User: The target is the chloroplast small ribosomal subunit protein uS17c from Cyanidium caldarium.

Target sequence: MSAKEIIGIVITKSLDKTAIVKTQSKSSHERYVKIIKKVKKYTVHDRENISRVGDKVIILQTRPLSKTKRWVIKSIL

Starting nanobody, numbered sequentially along the chain: DVQLQASGGGSVQAGGSLRLSCVASQNLSDDVTMGWYRQVPGSQRERVALIYKTNKNYAGSVEGRFTISRDNAKNSIYLQMNNLKPEDSAVYYCRAIDFRSYWGQGTQVTVSS

The predicted pose of the binder on its target:
């Protein structure tokens, strides 16, 4: 199985070994000239607390670590 | 597992230059982030520079003065430090990040007024 990688920004580190990561994508609507931004938030496992708020990170989709953690920090950019 | 060997520290006068080197024990691909951190006694290690593929990221206090680079043929990263200031004095550590952290031993940089 191929693993999915996403780039985002760490916005919260309130829980130990957990980061909340925000991603941003753009979409164009056929009937509008405007670009519509999509913001998604991910609960990400950060086992060694390698990230901090504001970091640009690569997250990788994994098997569920908990009900809310299906992602891990792969690296920091 | 990855072992990192940092070198190149020393003493210099303010305004001087040093080049740090970090050699990895095995080939690391460009998609493994590597970088430099520094620590003064009583403080946490602070990020200085990261490199991932062609992307380079610097702490604001060193931007324009320090340059990180990678030579994949030598399994090495470098930190060219120019226009050094006394506040740059610290122990410098290299780091590789691939789902976890791998740290080298520190190399001391001392900048005199």
């Amino acid at each position: 199985m191929s693993a999915k990688e996403i780039i985002g920004i760490v916005i919260t580190k309130s829980l130990d070994k957990t980061a909340i990561v925000k991603t941003q994508s753009k979409s164009s609507h056929e009937r509008y000239v405007k670009i519509i931004k999509k913001v998604k938030k991910y609960t990400v496992h950060d086992r060694e607390n390698i990230s901090r708020v504001g970091d640009k990170v690569i997250i990788l989709q994994t098997r569920p670590l908990s009900k809310t953690k299906r992602w891990v920090i792969k690296s920091i950019l | 597992d990855v072992q990192l060997q940092a070198s190149g520290g020393g003493s210099v006068q303010a305004g001087g230059s040093l080049r740090l080197s970090c050699v990895a024990s095995q080939n690391l691909s460009d998609d493994v982030t590597m970088g430099w951190y520094r620590q003064v006694p009583g403080s946490q290690r602070e990020r200085v520079a990261l490199i991932y593929k062609t992307n380079k990221n610097y702490a604001g206090s060193v931007e324009g003065r320090f340059t990180i680079s990678r030579d994949n043929a030598k399994n090495s990263i470098y930190l060219q430090m120019n226009n050094l200031k006394p506040e740059d004095s610290a122990v410098y550590y290299c780091r590789a990040i691939d789902f976890r952290s791998y740290w080298g031993q520190g190399t001391q940089v001392t900048v005199s007024s």

Expert: The structures and binding outcomes discussed here are computed predictions, not measurements.

User: The first step changes R to I at position 100, in the binder's CDR3. R100 rests against target E48 and forms a salt bridge with it. What happens?

Expert: The variant ranks far worse, so the starting design remains the parent sequence. The model cannot place it reliably on the target. Isoleucine has no charge to pair with E48, which may explain the drop.

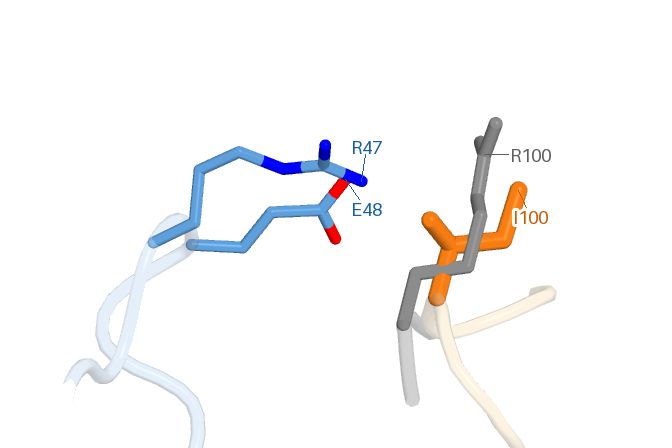
R to I at position 100, overlaid on the parent's pose near target R47 and E48, with the old side chain gray, the new one orange and target residues blue. Here and below, any dashes link polar atoms that lie close in one sampled model; only those that persist from model to model count as bonds in the text.

User: What about D to Y at position 98? This CDR3 aspartate only grazes target K74.

Expert: That ranks better, and Y98 enters the parent sequence. The tyrosine also makes only glancing contact with K74, so the contacts do not explain the gain.

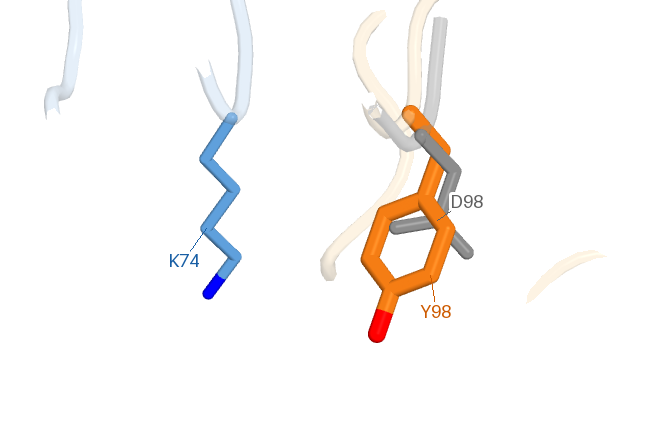
D to Y at position 98, beside target K74.

User: Next come D to E at position 31, in CDR1, and F to L at position 99, in CDR3. D31 forms a salt bridge with target K74. F99 lies against target L60, V72 and K74, and its backbone hydrogen-bonds to that of K74.

Expert: The pair is predicted to be tolerated without gain, so the parent stays. E31 keeps the salt bridge and adds a backbone hydrogen bond to target S75. L99 holds on to K74, backbone bond included, but leaves L60 and V72.

Elsewhere, hydrogen bonds from binder T33 and I97 to target S75, and from binder R45 to target R52, disappear. Binder R47 bonds to the backbone of target I50 and meets the like-charged target R52. These gains and losses may offset each other.

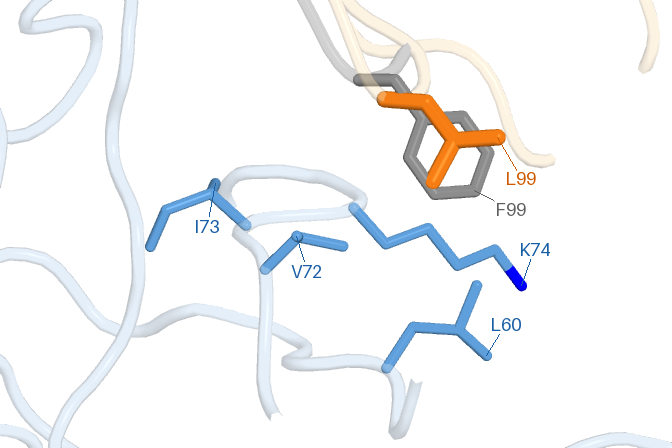
F to L at position 99, with target L60, V72, I73 and K74.

User: And F to M at position 99 alone, replacing the ring that touches target L60, V72 and K74?

Expert: It ranks about the same and is not kept. Methionine retains L60, K74 and the backbone bond, while binder T33, R45 and I97 lose the same hydrogen bonds as before. A flexible hydrophobic side chain seems able to stand in for the ring.

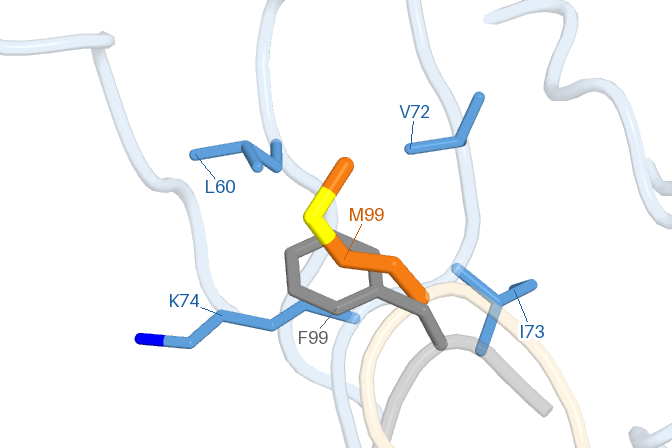
F to M at position 99, with target L60, V72, I73 and K74.

User: Suppose Y to D at position 98 comes with F to W at position 99. Y98 brushes target K74, and F99 covers target L60, V72 and K74.

Expert: This is expected to be a weaker binder, and both edits are dropped. D98 forms a salt bridge with K74, but W99 keeps only the backbone bond. Tryptophan may be too bulky for this patch, though the step also reverses an advantageous edit, so neither can be blamed alone.

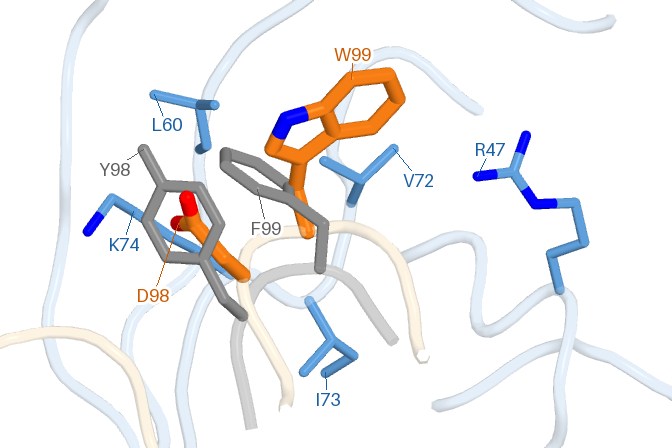
Y to D at position 98 and F to W at position 99, with target R47, L60, V72, I73 and K74.

User: How about D to Y at position 31 with F to L at position 99? That replaces the aspartate paired with target K74 and the ring on target L60, V72 and K74.

Expert: By the model, binding is about as likely as before, and the parent is unchanged. Y31 makes a backbone hydrogen bond to target S75, and L99 contacts just K74. The salt bridge from position 31 is gone, so it appears dispensable in this setting.

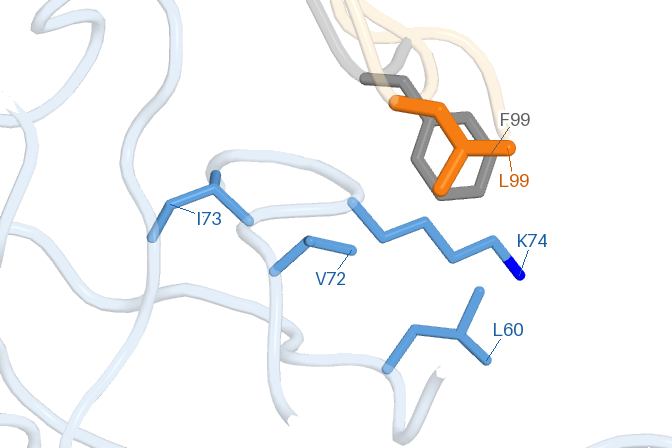
F to L at position 99, near target L60, V72, I73 and K74.

User: What does F to Y at position 99 do, given the phenylalanine's contacts with target L60, V72 and K74?

Expert: The edit is predicted to be damaging, so F99 stays. Tyrosine keeps L60, K74 and the backbone bond, just as the tolerated methionine does, so contacts alone do not separate them. Its polar hydroxyl may sit poorly on this hydrophobic patch.

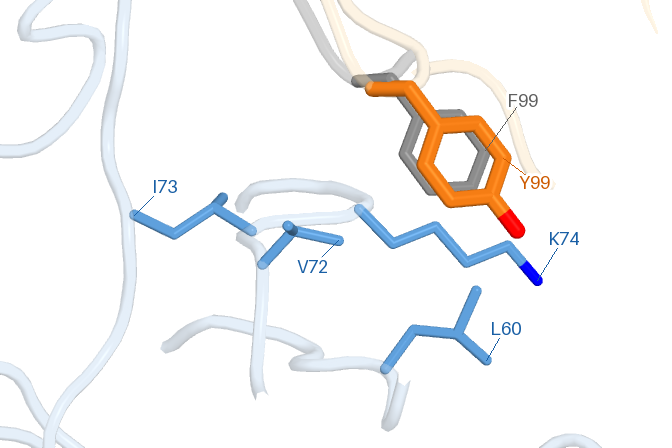
F to Y at position 99, with target L60, V72, I73 and K74.

User: The next step combines L to N at position 50, in CDR2, with R to Y at position 100. L50 sits against target I76 and L77. R100 pairs with target E48, close to the like charge of target R47.

Expert: It ranks far worse and is discarded. N50 hardly reaches I76 and L77, and Y100 touches E48 without a salt bridge. The binder shifts, and its N57 loses a hydrogen bond to the backbone of target L77. Lost hydrophobic contact and lost charge pairing could both contribute.

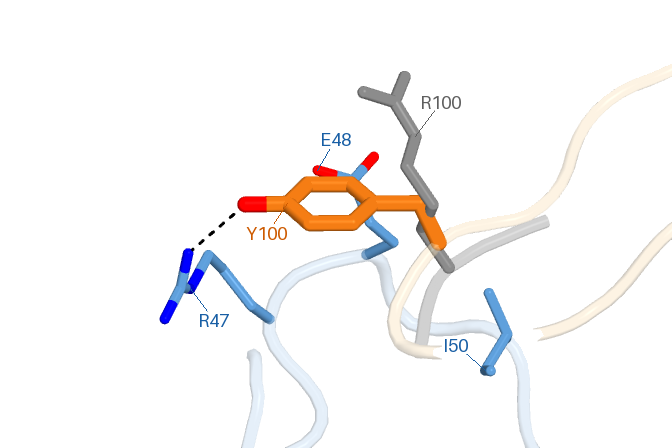
R to Y at position 100, with target R47, E48 and I50.

User: Now I to F at position 97, with F to L at position 99. In CDR3, I97 touches target S75 and I76 and makes a backbone hydrogen bond to S75. F99 lies on target L60, V72 and K74.

Expert: The result is expected to be a stronger binder, and both edits join the parent sequence. F97 gives up that hydrogen bond and I76 but spreads across target I50, I73, K74 and S75. L99 keeps L60, K74 and its backbone bond. The new ring's wider hydrophobic reach is a plausible cause, although no variant tests it alone.

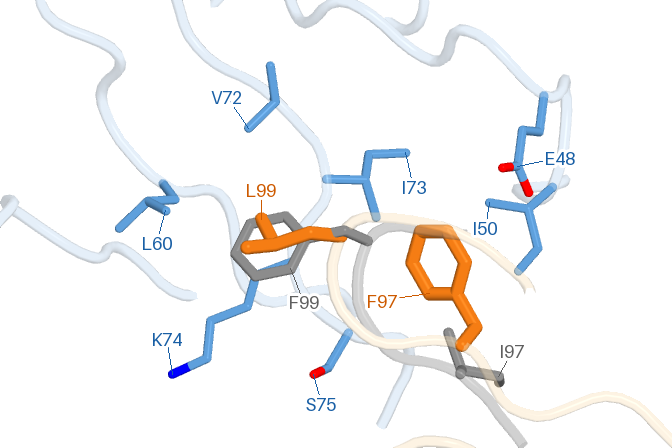
I to F at position 97 and F to L at position 99, with target residues including I50, L60, I73, K74 and S75.

User: What about S to R at position 101? This CDR3 serine hydrogen-bonds to target E48 through both backbone and side chain.

Expert: By the model, the variant is far less likely to bind, so S101 stays. No dependable binding arrangement emerges. Although arginine's charge complements E48, it may be too long to fit where serine does.

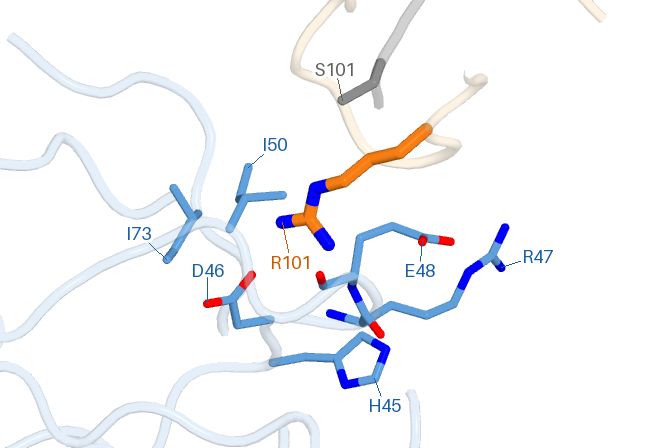
S to R at position 101, with target residues including R47, E48 and I50.

User: And F to Y at position 97, where the ring contacts target I50, I73, K74 and S75?

Expert: The ranking is essentially unchanged, and the parent keeps F97. Tyrosine preserves those contacts and adds a hydrogen bond to the backbone of I73. That bond may only repay the cost of taking the hydroxyl out of water.

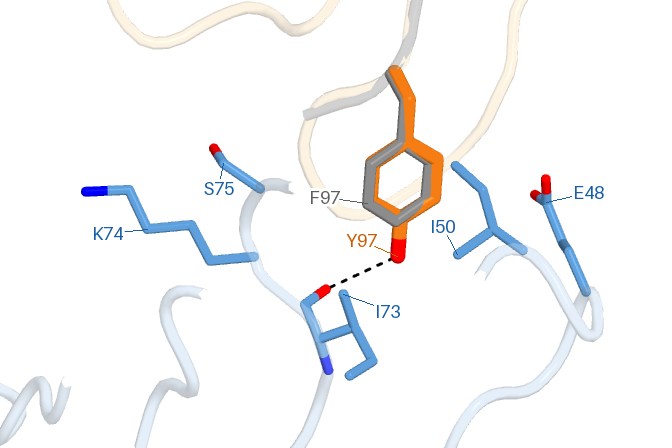
F to Y at position 97, with target E48, I50, I73, K74 and S75.

User: How does S to N at position 101 fare, replacing the serine that hydrogen-bonds to target E48?

Expert: It is predicted to be severely damaging and is dropped. Asparagine touches E48 but loses the hydrogen bonds. Together with the arginine result, this suggests that serine's small size and geometry matter more than polarity alone.

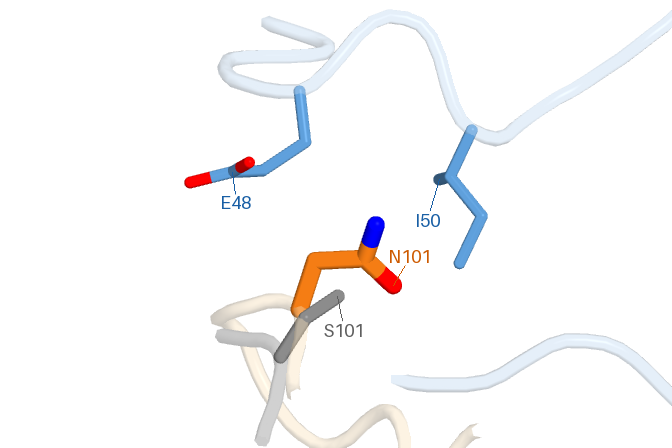
S to N at position 101, with target E48 and I50.

User: Take T to Y at position 33, in CDR1, with F to V at position 97. T33 rests on target I76 and hydrogen-bonds to its backbone, while F97 spans target I50, I73, K74 and S75.

Expert: The combination ranks far worse, and neither edit is kept. Its placement is too uncertain to read contacts from. Tyrosine might crowd the target strand and valine might leave a gap, but the effects cannot be separated.

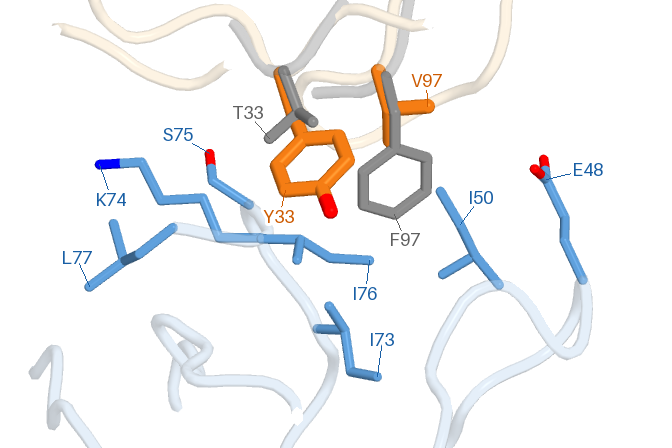
T to Y at position 33 and F to V at position 97, overlaid on the parent's pose near target I50 and I73 through L77.

User: What follows from N to R at position 57? This CDR2 asparagine hydrogen-bonds to the backbone of target L77.

Expert: The edit is predicted to be neutral, leaving the parent as it is. Arginine makes the same bond, and its charge apparently adds little.

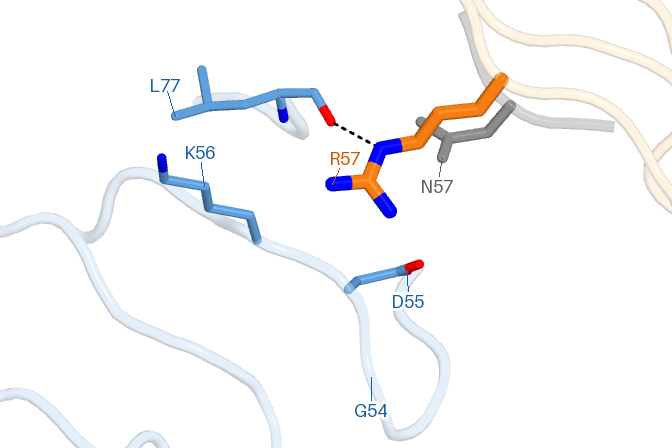
N to R at position 57, with target G54, D55, K56 and L77.

User: Next is R to W at position 95, in CDR3. R95 forms a salt bridge with target E48 and touches target I50.

Expert: This variant is more likely to bind, by the model, and becomes the parent sequence. W95 loses the salt bridge but lies against target I50 and I76, while binder L50 and Y52 lose contact with I76. Covering those isoleucines with a large ring probably outweighs the lost charge pair.

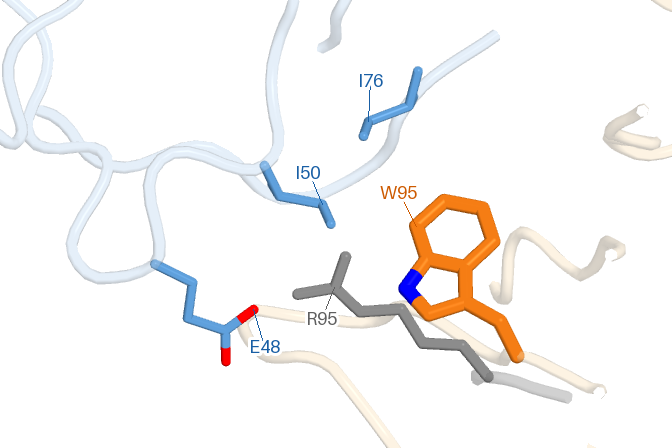
R to W at position 95, with target E48, I50 and I76.

User: On this parent, binder N57 only skims target L77. What does N to R at position 57 do here?

Expert: It ranks level with the parent and is not carried forward. Arginine leans on L77 and bonds to its backbone, but restraining such a flexible side chain may cancel the benefit.

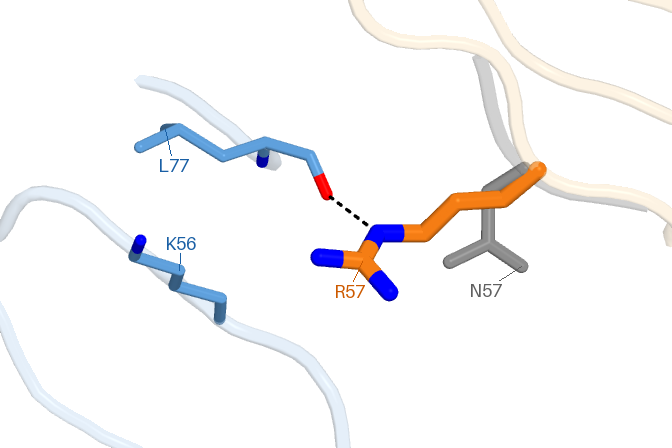
N to R at position 57, with target K56 and L77.

User: And Y to R at position 52? This CDR2 tyrosine lies against target S75 and L77.

Expert: A weaker binder is expected, so Y52 stays. The arginine touches only L77, and binder D31 loses its salt bridge to target K74 and its backbone bond to S75. The ring may help seat the neighbouring loop.

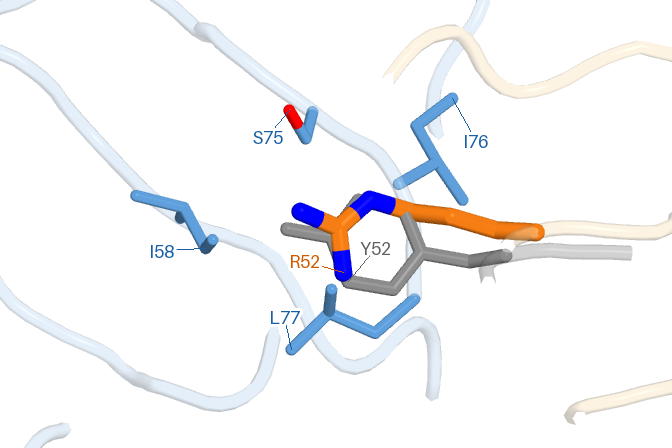
Y to R at position 52, with target I58, S75, I76 and L77.

User: Which design ranks best overall, and what does this target want from a binder?

Expert: The best carries R to W at position 95, I to F at position 97, D to Y at position 98 and F to L at position 99. It ranks far better than the start, with moderate confidence in its predicted interface.

Final sequence: DVQLQASGGGSVQAGGSLRLSCVASQNLSDDVTMGWYRQVPGSQRERVALIYKTNKNYAGSVEGRFTISRDNAKNSIYLQMNNLKPEDSAVYYCWAFYLRSYWGQGTQVTVSS

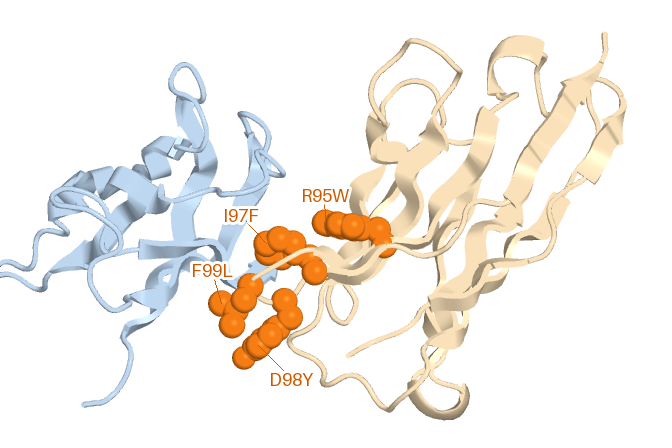
The whole final complex, with the target pale blue, the binder pale orange and side chains that differ from the start as orange spheres.

The predictions favor a CDR3 that covers target I50 and the strand from I73 to I76 with aromatic rings: W at binder position 95 and F or Y at 97. Y is preferred to D at 98, beside target K74. Position 99 bonds backbone to backbone with K74 and accepts F, M or, in the combinations tried, L.

Polar contacts surround this patch. The predictions favor a small serine at binder position 101, hydrogen-bonded to target E48. They also favor keeping binder R100, although it is not among the final design's main contacts. Binder T33 holds target I76, binder Y52 covers target S75 and L77, and the binder's framework R47 pairs with target D55. Binder positions 31 and 57 look more forgiving.

The edits to avoid, by the model, are R or N at 101, I at 100, Y at 99 and R at 52, along with the pairs D98 with W99, N50 with Y100, and Y33 with V97. An added hydrogen bond or salt bridge does not reliably improve the ranking, and well-placed hydrophobic contact appears to count for more.